Biochemist: The target is the co-chaperonin GroES from a Planctomycetota bacterium: MAKTAKIAFTPIEDRVLVQPVAAETVSASGIVLPDSAQEAPNRGQVVAAGPGRRNKDGSRAEMPVAVGDEVIYGPYAGAKVELNGVEYKILRADEILAKLG

The starting minibinder is: SRMEKLIELVKEMIAEFKKMIENGEEDYDELLAEYYEEAKEEGFTDFEEMIEEASEVLEENEDMSSEEKKIHMIMFVDVAEDFVEELEANQ

In silico complex, binder last:
Amino acid sequence: MAKTAKIAFTPIEDRVLVQPVAAETVSASGIVLPDSAQEAPNRGQVVAAGPGRRNKDGSRAEMPVAVGDEVIYGPYAGAKVELNGVEYKILRADEILAKLG
Amino acid sequence: SRMEKLIELVKEMIAEFKKMIENGEEDYDELLAEYYEEAKEEGFTDFEEMIEEASEVLEENEDMSSEEKKIHMIMFVDVAEDFVEELEANQ
């Protein structure tokens, strides 16, 4: 099990930091996946998540994900950032399409 | 109008932070304080609170690396851009 990166801060609002997971190019049976399956990463593990968007009454909207969740997102969504040589994506909560599990 | 003034001010802040991030400058606290005071003087409460939250992250997490501070500020700029889009949609 790969270690999750430790982040010294909590993202603000509904922002989420995700570490992309490389797409599989070979199935468990050794069959090479078609080229369309080798597109830019669209899944990853949540390494940090904000408290949620602030409501007018000072409460927070519920976040759909938590640290440790594996998620699907649009392959061009978010911004790429690098931390200690590792690439991450900054996503809005609403850019996450699904949780795996 | 006041709405147009708010939109212009937030866009000006976004541009300055993007330039600071691009140039590798790290005086984020000083620039946040500058815009916080202007938001306060103008009575732009939502903008003021947004800046305050970003400042608190930096103040409460003194062990952040330069790279982590940069990521935080990129997140702040993203949030500010969403704020502008919402304001423009409601004009």
């Amino acid at each position: 099990m790969a270690k999750t990166a430790k982040i010294a801060f909590t993202p603000i609002e509904d922002r989420v930091l995700v570490q992309p997971v490389a797409a599989e190019t070979v199935s468990a049976s050794g069959i090479v996946l078609p080229d369309s399956a080798q597109e830019a990463p669209n899944r990853g593990q949540v390494v940090a998540a904000g408290p949620g968007r602030r409501n007018k009454d000072g409460s927070r909207a519920e976040m759909p994900v938590a640290v440790g969740d594996e998620v699907i997102y649009g392959p061009y969504a978010g911004a790429k950032v690098e931390l200690n040589g590792v690439e991450y994506k900054i996503l809005r909560a609403d850019e996450i399409l699904a949780k795996l599990g | 109008s006041r709405m147009e003034k708010l939109i212009e001010l937030v866009k000006e802040m976004i541009a300055e932070f993007k330039k600071m991030i691009e140039n590798g400058e790290e005086d984020y606290d000083e620039l946040l304080a500058e815009y916080y005071e202007e938001a306060k003087e103008e009575g732009f409460t939502d903008f003021e609170e947004m800046i305050e939250e970003a400042s608190e992250v930096l103040e409460e997490n003194e062990d952040m690396s330069s790279e982590e501070k940069k990521i935080h500020m990129i997140m702040f700029v993203d949030v500010a851009e969403d704020f502008v889009e919402e304001l423009e949609a409601n004009q």

Structural biologist: All structures and outcomes here are a model's predictions, plausible but untested by experiment.

Biochemist: The first mutant changes the binder's glutamate 49 to lysine, glutamate 68 to phenylalanine and methionine 75 to valine.

Structural biologist: Glu49 grazes target Arg54, Glu68 hydrogen-bonds to target Ala8's backbone, and Met75 lies against target Phe9, Pro11, Arg15, Leu17 and Ile90. The mutant scores below the starting design. Phe68 adds contact with target Ile7 but loses the hydrogen bond, while the shorter Val75 misses Phe9 and Leu17. Either loss could matter.

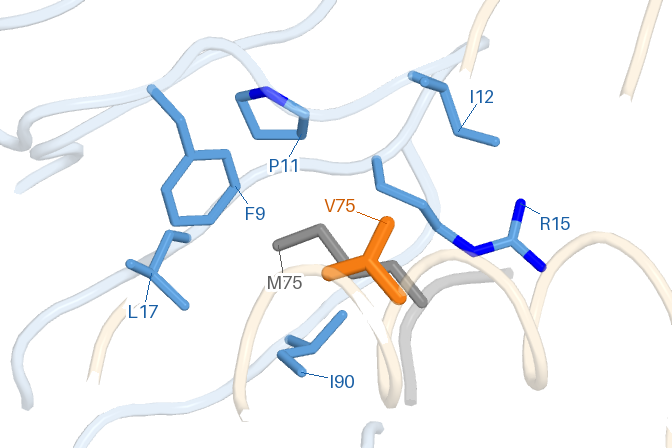
Methionine 75 to valine near target Phe9, Leu17 and Ile90, with the old side chain gray, the new orange and target residues blue. These views use one predicted model apiece and draw its polar contacts as dashes; the text follows the consensus of the predictions, so the two can differ.

Biochemist: What about glutamate 53 to phenylalanine, serine 65 to glutamate and aspartate 82 to arginine?

Structural biologist: Glu53 forms salt bridges with target Arg54 and Arg60, Asp82 forms one with target Arg15, and Ser65 brushes target Leu83. Predicted binding is greatly reduced. The model cannot place the binder reliably, perhaps because two acids facing arginines are gone.

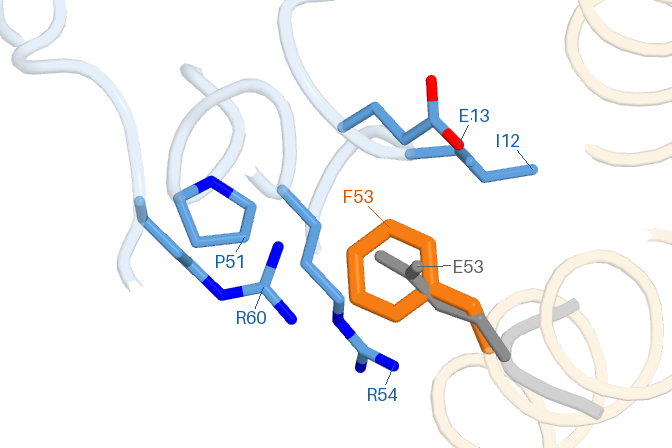
Glutamate 53 to phenylalanine, with target Arg54 and Arg60.

Biochemist: And glutamate 49 to aspartate, glutamate 56 to aspartate and phenylalanine 83 to tyrosine?

Structural biologist: Only Glu49 reaches the target, lightly, at Arg54. This mutant ranks better and becomes the running best. The contacts stay much the same and don't explain the gain.

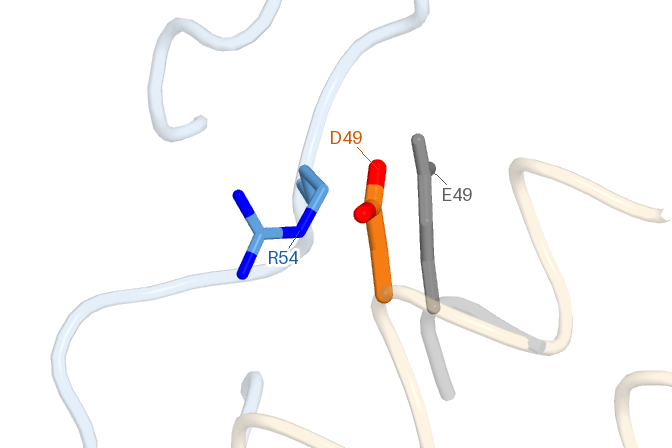
Glutamate 49 to aspartate, beside target Arg54.

Biochemist: On that background, aspartate 27 to glycine and histidine 72 to leucine?

Structural biologist: Asp27 sits in a loop without lasting target contact, while His72, on helix 4, rests against target Phe9. Predicted affinity increases, so both changes join the running best. Leu72 keeps that contact, and binder Asp46 gains a backbone hydrogen bond to target Arg54. A nonpolar leucine may suit the aromatic ring better, though the glycine could contribute.

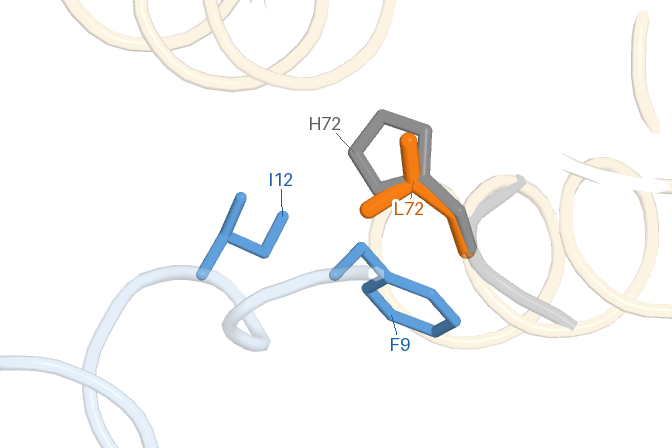
Histidine 72 to leucine, with target Phe9 and Ile12.

Biochemist: Aspartate 46 to asparagine and methionine 75 to leucine?

Structural biologist: Asp46 makes that backbone bond, and Met75 covers target Pro11, Arg15, Leu17 and Ile90. The pair scores below the running best. Asn46 adds a hydrogen bond to target Arg54 but gives up its charge. Leu75 touches target Phe9 yet misses Leu17, suggesting that methionine's reach is useful.

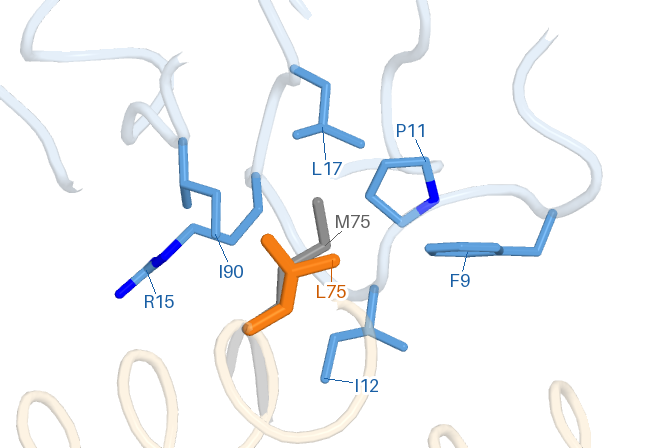
Methionine 75 to leucine, among target Phe9, Pro11, Leu17 and Ile90.

Biochemist: How about methionine 50 to tryptophan, glutamate 53 to arginine and alanine 54 to leucine?

Structural biologist: On helix 3, Met50 grazes target Arg54 and Ala54 grazes target Ile12, while Glu53 pairs with target Arg60 and hydrogen-bonds to target Glu13's backbone. The mutant ranks far worse. Arg53 forms a salt bridge with Glu13 but brings positive charge beside both target arginines, and repulsion probably outweighs the new pairing.

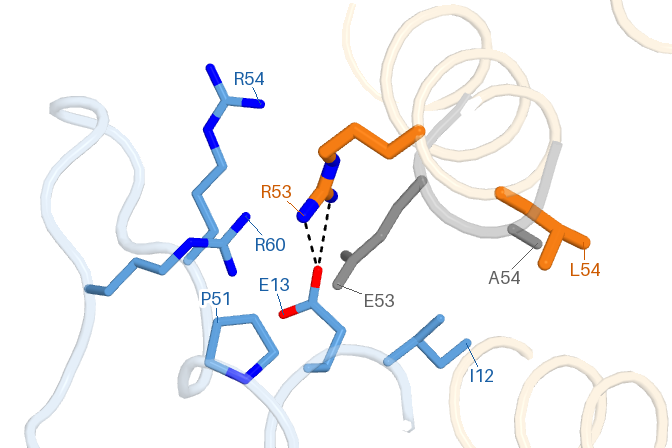
Glutamate 53 to arginine and alanine 54 to leucine, near target Glu13, Arg54 and Arg60.

Biochemist: Arginine 2 to methionine with methionine 50 to isoleucine?

Structural biologist: Arg2 has no stable target contact, and Met50 only skims target Arg54. Predicted binding is essentially unchanged, and the running best stands. Ile50 skims target Glu13 instead, so both positions seem peripheral.

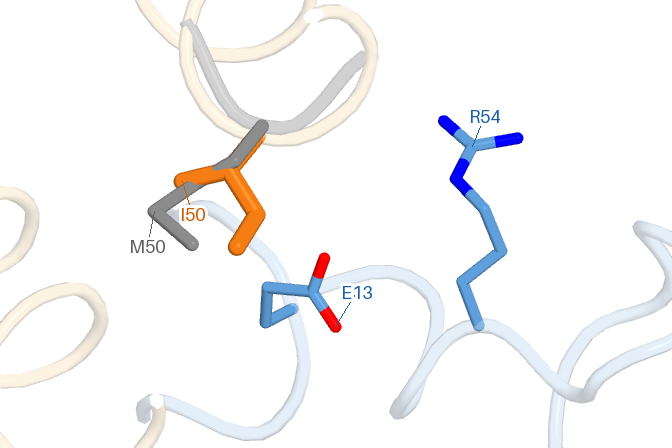
Methionine 50 to isoleucine, with target Glu13 and Arg54.

Biochemist: Valine 57 to phenylalanine and valine 79 to isoleucine?

Structural biologist: Val57 leans on target Phe9, and Val79 on target Ile12, Glu13 and Arg15. Predicted affinity decreases sharply. Ile79 keeps its neighbors, but Phe57 moves to target Thr10, and binder Glu53 loses its hold on Ile12 and the Glu13 backbone. The bulky ring may displace helix 3.

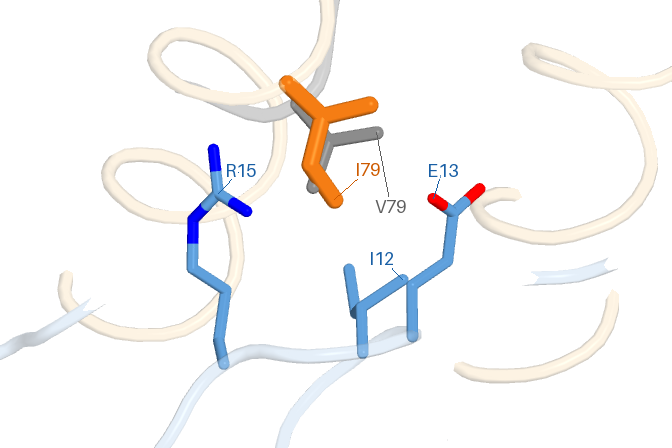
Valine 79 to isoleucine, against target Ile12, Glu13 and Arg15.

Biochemist: What happens with glutamate 53 to asparagine and isoleucine 71 to glutamate?

Structural biologist: Glu53 pairs with target Arg60, and Ile71 nestles among target Phe9, Val81, Leu83 and Ile90. This scores far below the running best. No dependable complex emerges. Losing a salt bridge and pushing a charge into a hydrophobic patch could each be responsible.

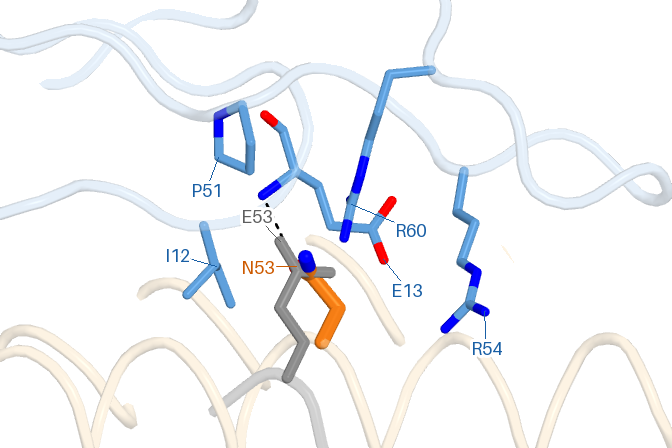
Glutamate 53 to asparagine, near target Glu13, Arg54 and Arg60.

Biochemist: Methionine 75 to phenylalanine, aspartate 82 to tryptophan and glutamate 86 to tyrosine?

Structural biologist: Met75 reaches target Leu17 and its neighbors, while Asp82 and Glu86 pair with target Arg15 and Arg53, respectively. Predicted binding is much reduced. The binder's placement becomes uncertain, plausibly because large rings crowd the interface and remove both salt bridges.

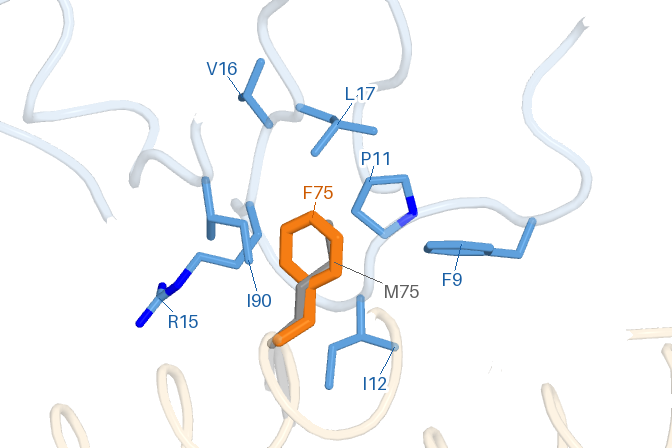
Methionine 75 to phenylalanine, with target Pro11, Arg15, Leu17 and Ile90.

Biochemist: Take methionine 50 to tryptophan, valine 57 to alanine and leucine 72 to glutamate.

Structural biologist: Met50 brushes target Arg54, and both Val57 and Leu72 touch target Phe9. The combination ranks much worse. Trp50 only brushes target Glu13, Ala57 loses contact, and Glu72 puts a charge against target Phe9 and Ile12. Poorer hydrophobic cover is the likely cost.

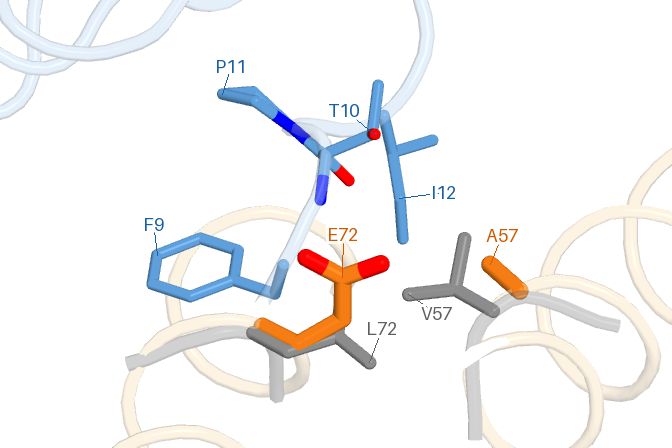
Leucine 72 to glutamate and valine 57 to alanine, around target Phe9 and Ile12.

Biochemist: Phenylalanine 76 to leucine and valine 79 to tryptophan?

Structural biologist: Both residues meet target Ile12, and Val79 also touches target Glu13 and Arg15. Predicted affinity decreases. Leu76 retains Ile12, while Trp79 hydrogen-bonds to Glu13 but leaves Arg15. Tryptophan may be too large here.

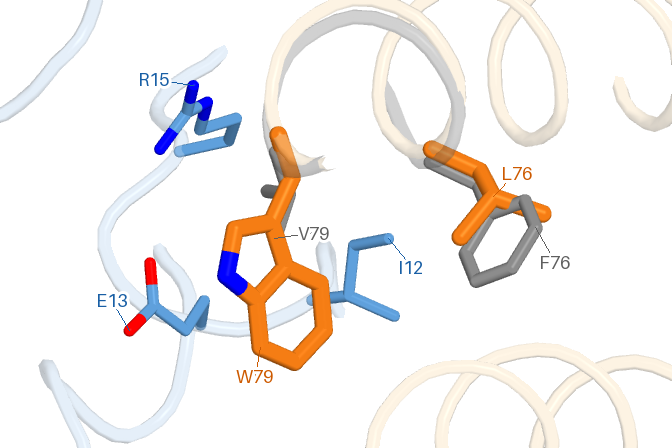
Valine 79 to tryptophan and phenylalanine 76 to leucine, with target Ile12, Glu13 and Arg15.

Biochemist: And valine 57 to lysine with glutamate 67 to histidine?

Structural biologist: Val57 contacts target Phe9, while Glu67 lies against target Leu83 and hydrogen-bonds to target Asn84's backbone. The mutant scores below the running best. His67 loses that bond, and Lys57 trades Phe9 for target Thr10, Pro11 and Ile12. Phenylalanine and alanine at 57 also lose Phe9, hinting that this contact matters.

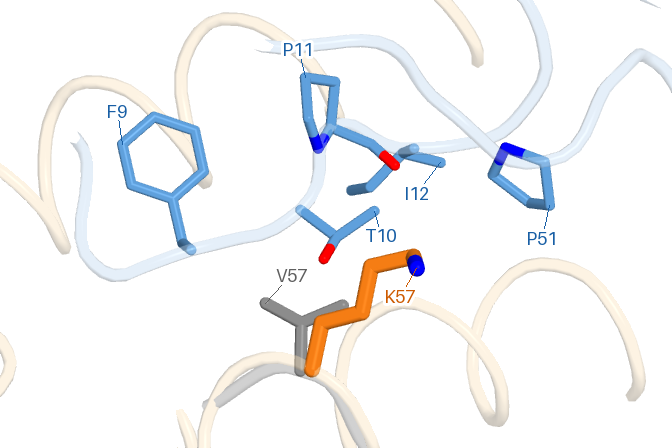
Valine 57 to lysine, near target Phe9, Thr10, Pro11 and Ile12.

Biochemist: Methionine 50 to aspartate and methionine 75 to valine?

Structural biologist: Met50 is at the fringe by target Arg54, and Met75 spans target Pro11, Arg15, Leu17 and Ile90. Predicted binding is reduced. Asp50 gains a salt bridge to Arg54 but approaches the like-charged target Glu13. Val75 loses Pro11 and Leu17, again suggesting it is too short.

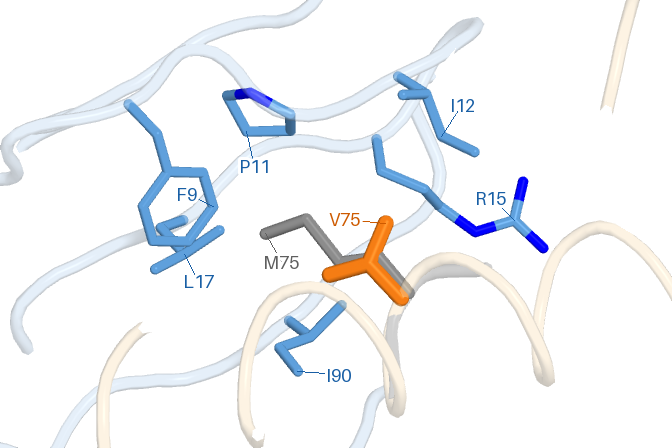
Methionine 75 to valine, with target Pro11, Arg15, Leu17 and Ile90.

Biochemist: What of glutamate 68 to arginine and isoleucine 71 to leucine?

Structural biologist: Glu68 bonds to target Ala8's backbone, and both residues touch target Phe9 and Leu83. The pair ranks far worse. Arg68 keeps only Leu83, Leu71 swaps Leu83 for target Leu17, and binder Val57 and Asn61 lose Phe9. The fit around that ring seems to loosen.

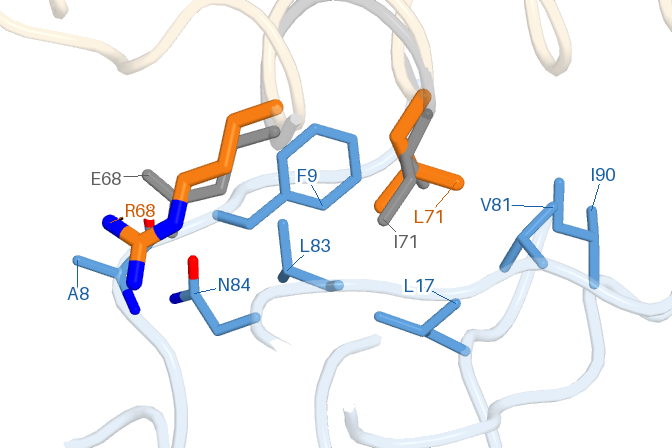
Isoleucine 71 to leucine and glutamate 68 to arginine, among target Ala8, Phe9, Leu17 and Leu83.

Biochemist: Glutamate 53 to arginine, glutamate 68 to valine and phenylalanine 76 to arginine?

Structural biologist: Glu53 pairs with target Arg60, Glu68 bonds to target Ala8, and Phe76 covers target Ile12. Predicted affinity falls steeply. The model finds no convincing arrangement, possibly because polar anchors and hydrophobic cover go together.

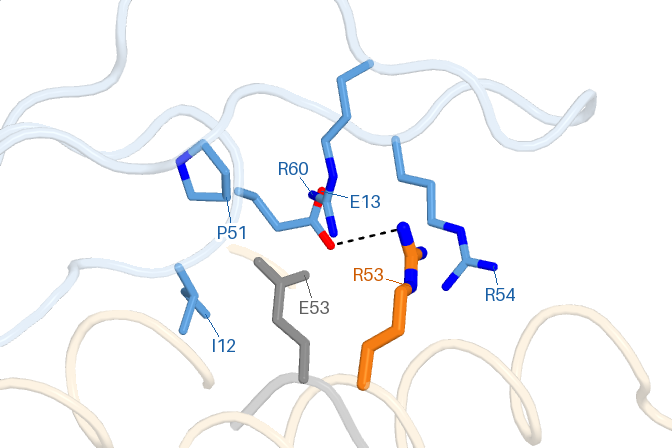
Glutamate 53 to arginine, with target Glu13, Arg54 and Arg60.

Biochemist: Glutamate 62 to proline and aspartate 78 to serine?

Structural biologist: Glu62 is a loop residue with no persistent target contact, and Asp78 makes a salt bridge and a backbone hydrogen bond with target Arg15. Predicted binding is improved, and this becomes the running best. Ser78 keeps the backbone bond and replaces the salt bridge with a hydrogen bond, while binder Glu53 regains its pairing with target Arg54. Binder Asp82 may supply enough charge for Arg15, and proline may stiffen the loop, but their effects can't be separated.

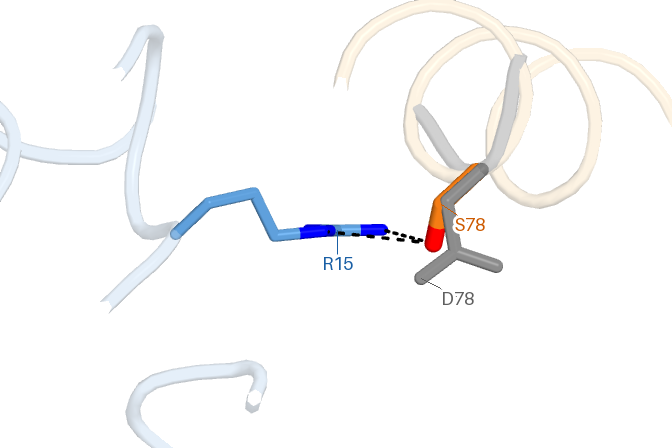
Aspartate 78 to serine, beside target Arg15.

Biochemist: Aspartate 49 to glutamate, glutamate 53 to lysine and leucine 72 to phenylalanine?

Structural biologist: Asp49 rests on target Arg54, Glu53 bridges target Arg54 and Arg60, and Leu72 touches target Phe9. The mutant scores far below the running best. Glu49 pairs with Arg54 and Lys53 with target Glu13, but the lysine faces both arginines, probably unfavorably. Phe72 reaches target Ile12, which binder Phe76 and Val79 lose.

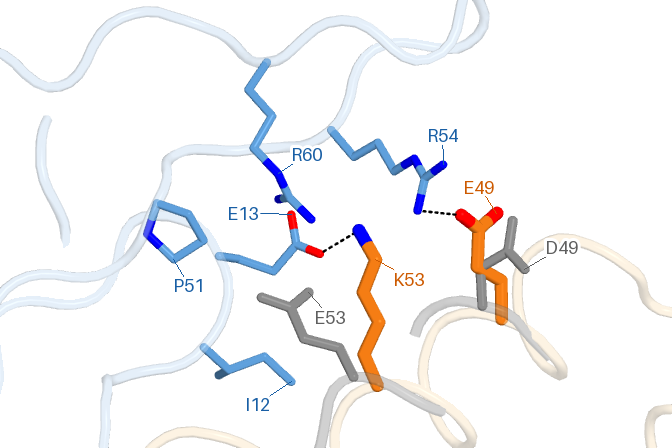
Glutamate 53 to lysine and aspartate 49 to glutamate, near target Glu13, Arg54 and Arg60.

Biochemist: Which design is best overall?

Structural biologist: The one carrying Gly27, Asp49, Asp56, Pro62, Leu72, Ser78 and Tyr83, which ranks far better than the start and has a confidently predicted interface: SRMEKLIELVKEMIAEFKKMIENGEEGYDELLAEYYEEAKEEGFTDFEDMIEEASDVLEENPDMSSEEKKILMIMFVSVAEDYVEELEANQ

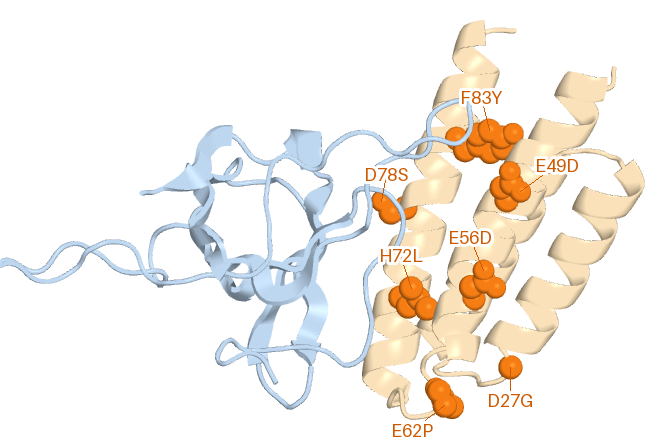
The final complex, with the target pale blue, the binder pale orange and side chains that differ from the start as orange spheres.

Biochemist: So what does this target want from a binder?

Structural biologist: The predictions favor closely fitting hydrophobic side chains, mostly on helix 4. Binder Val57, Ile71 and Leu72 surround target Phe9, the long, flexible Met75 reaches target Leu17 and Ile90, and Phe76 and Val79 cover target Ile12.

Around these, they favor binder acids: Glu53 for target Arg54 and Arg60, Asp82 for target Arg15, and Glu67 and Glu68 for the target backbone at Asn84 and Ala8. A small polar serine suffices at 78.

Since changes come in groups, individual roles remain inferences. Still, the predictions argue against positive charge at binder position 53, charges at 71 or 72, shorter side chains at 75, and bulky rings at 57, 75 or 79.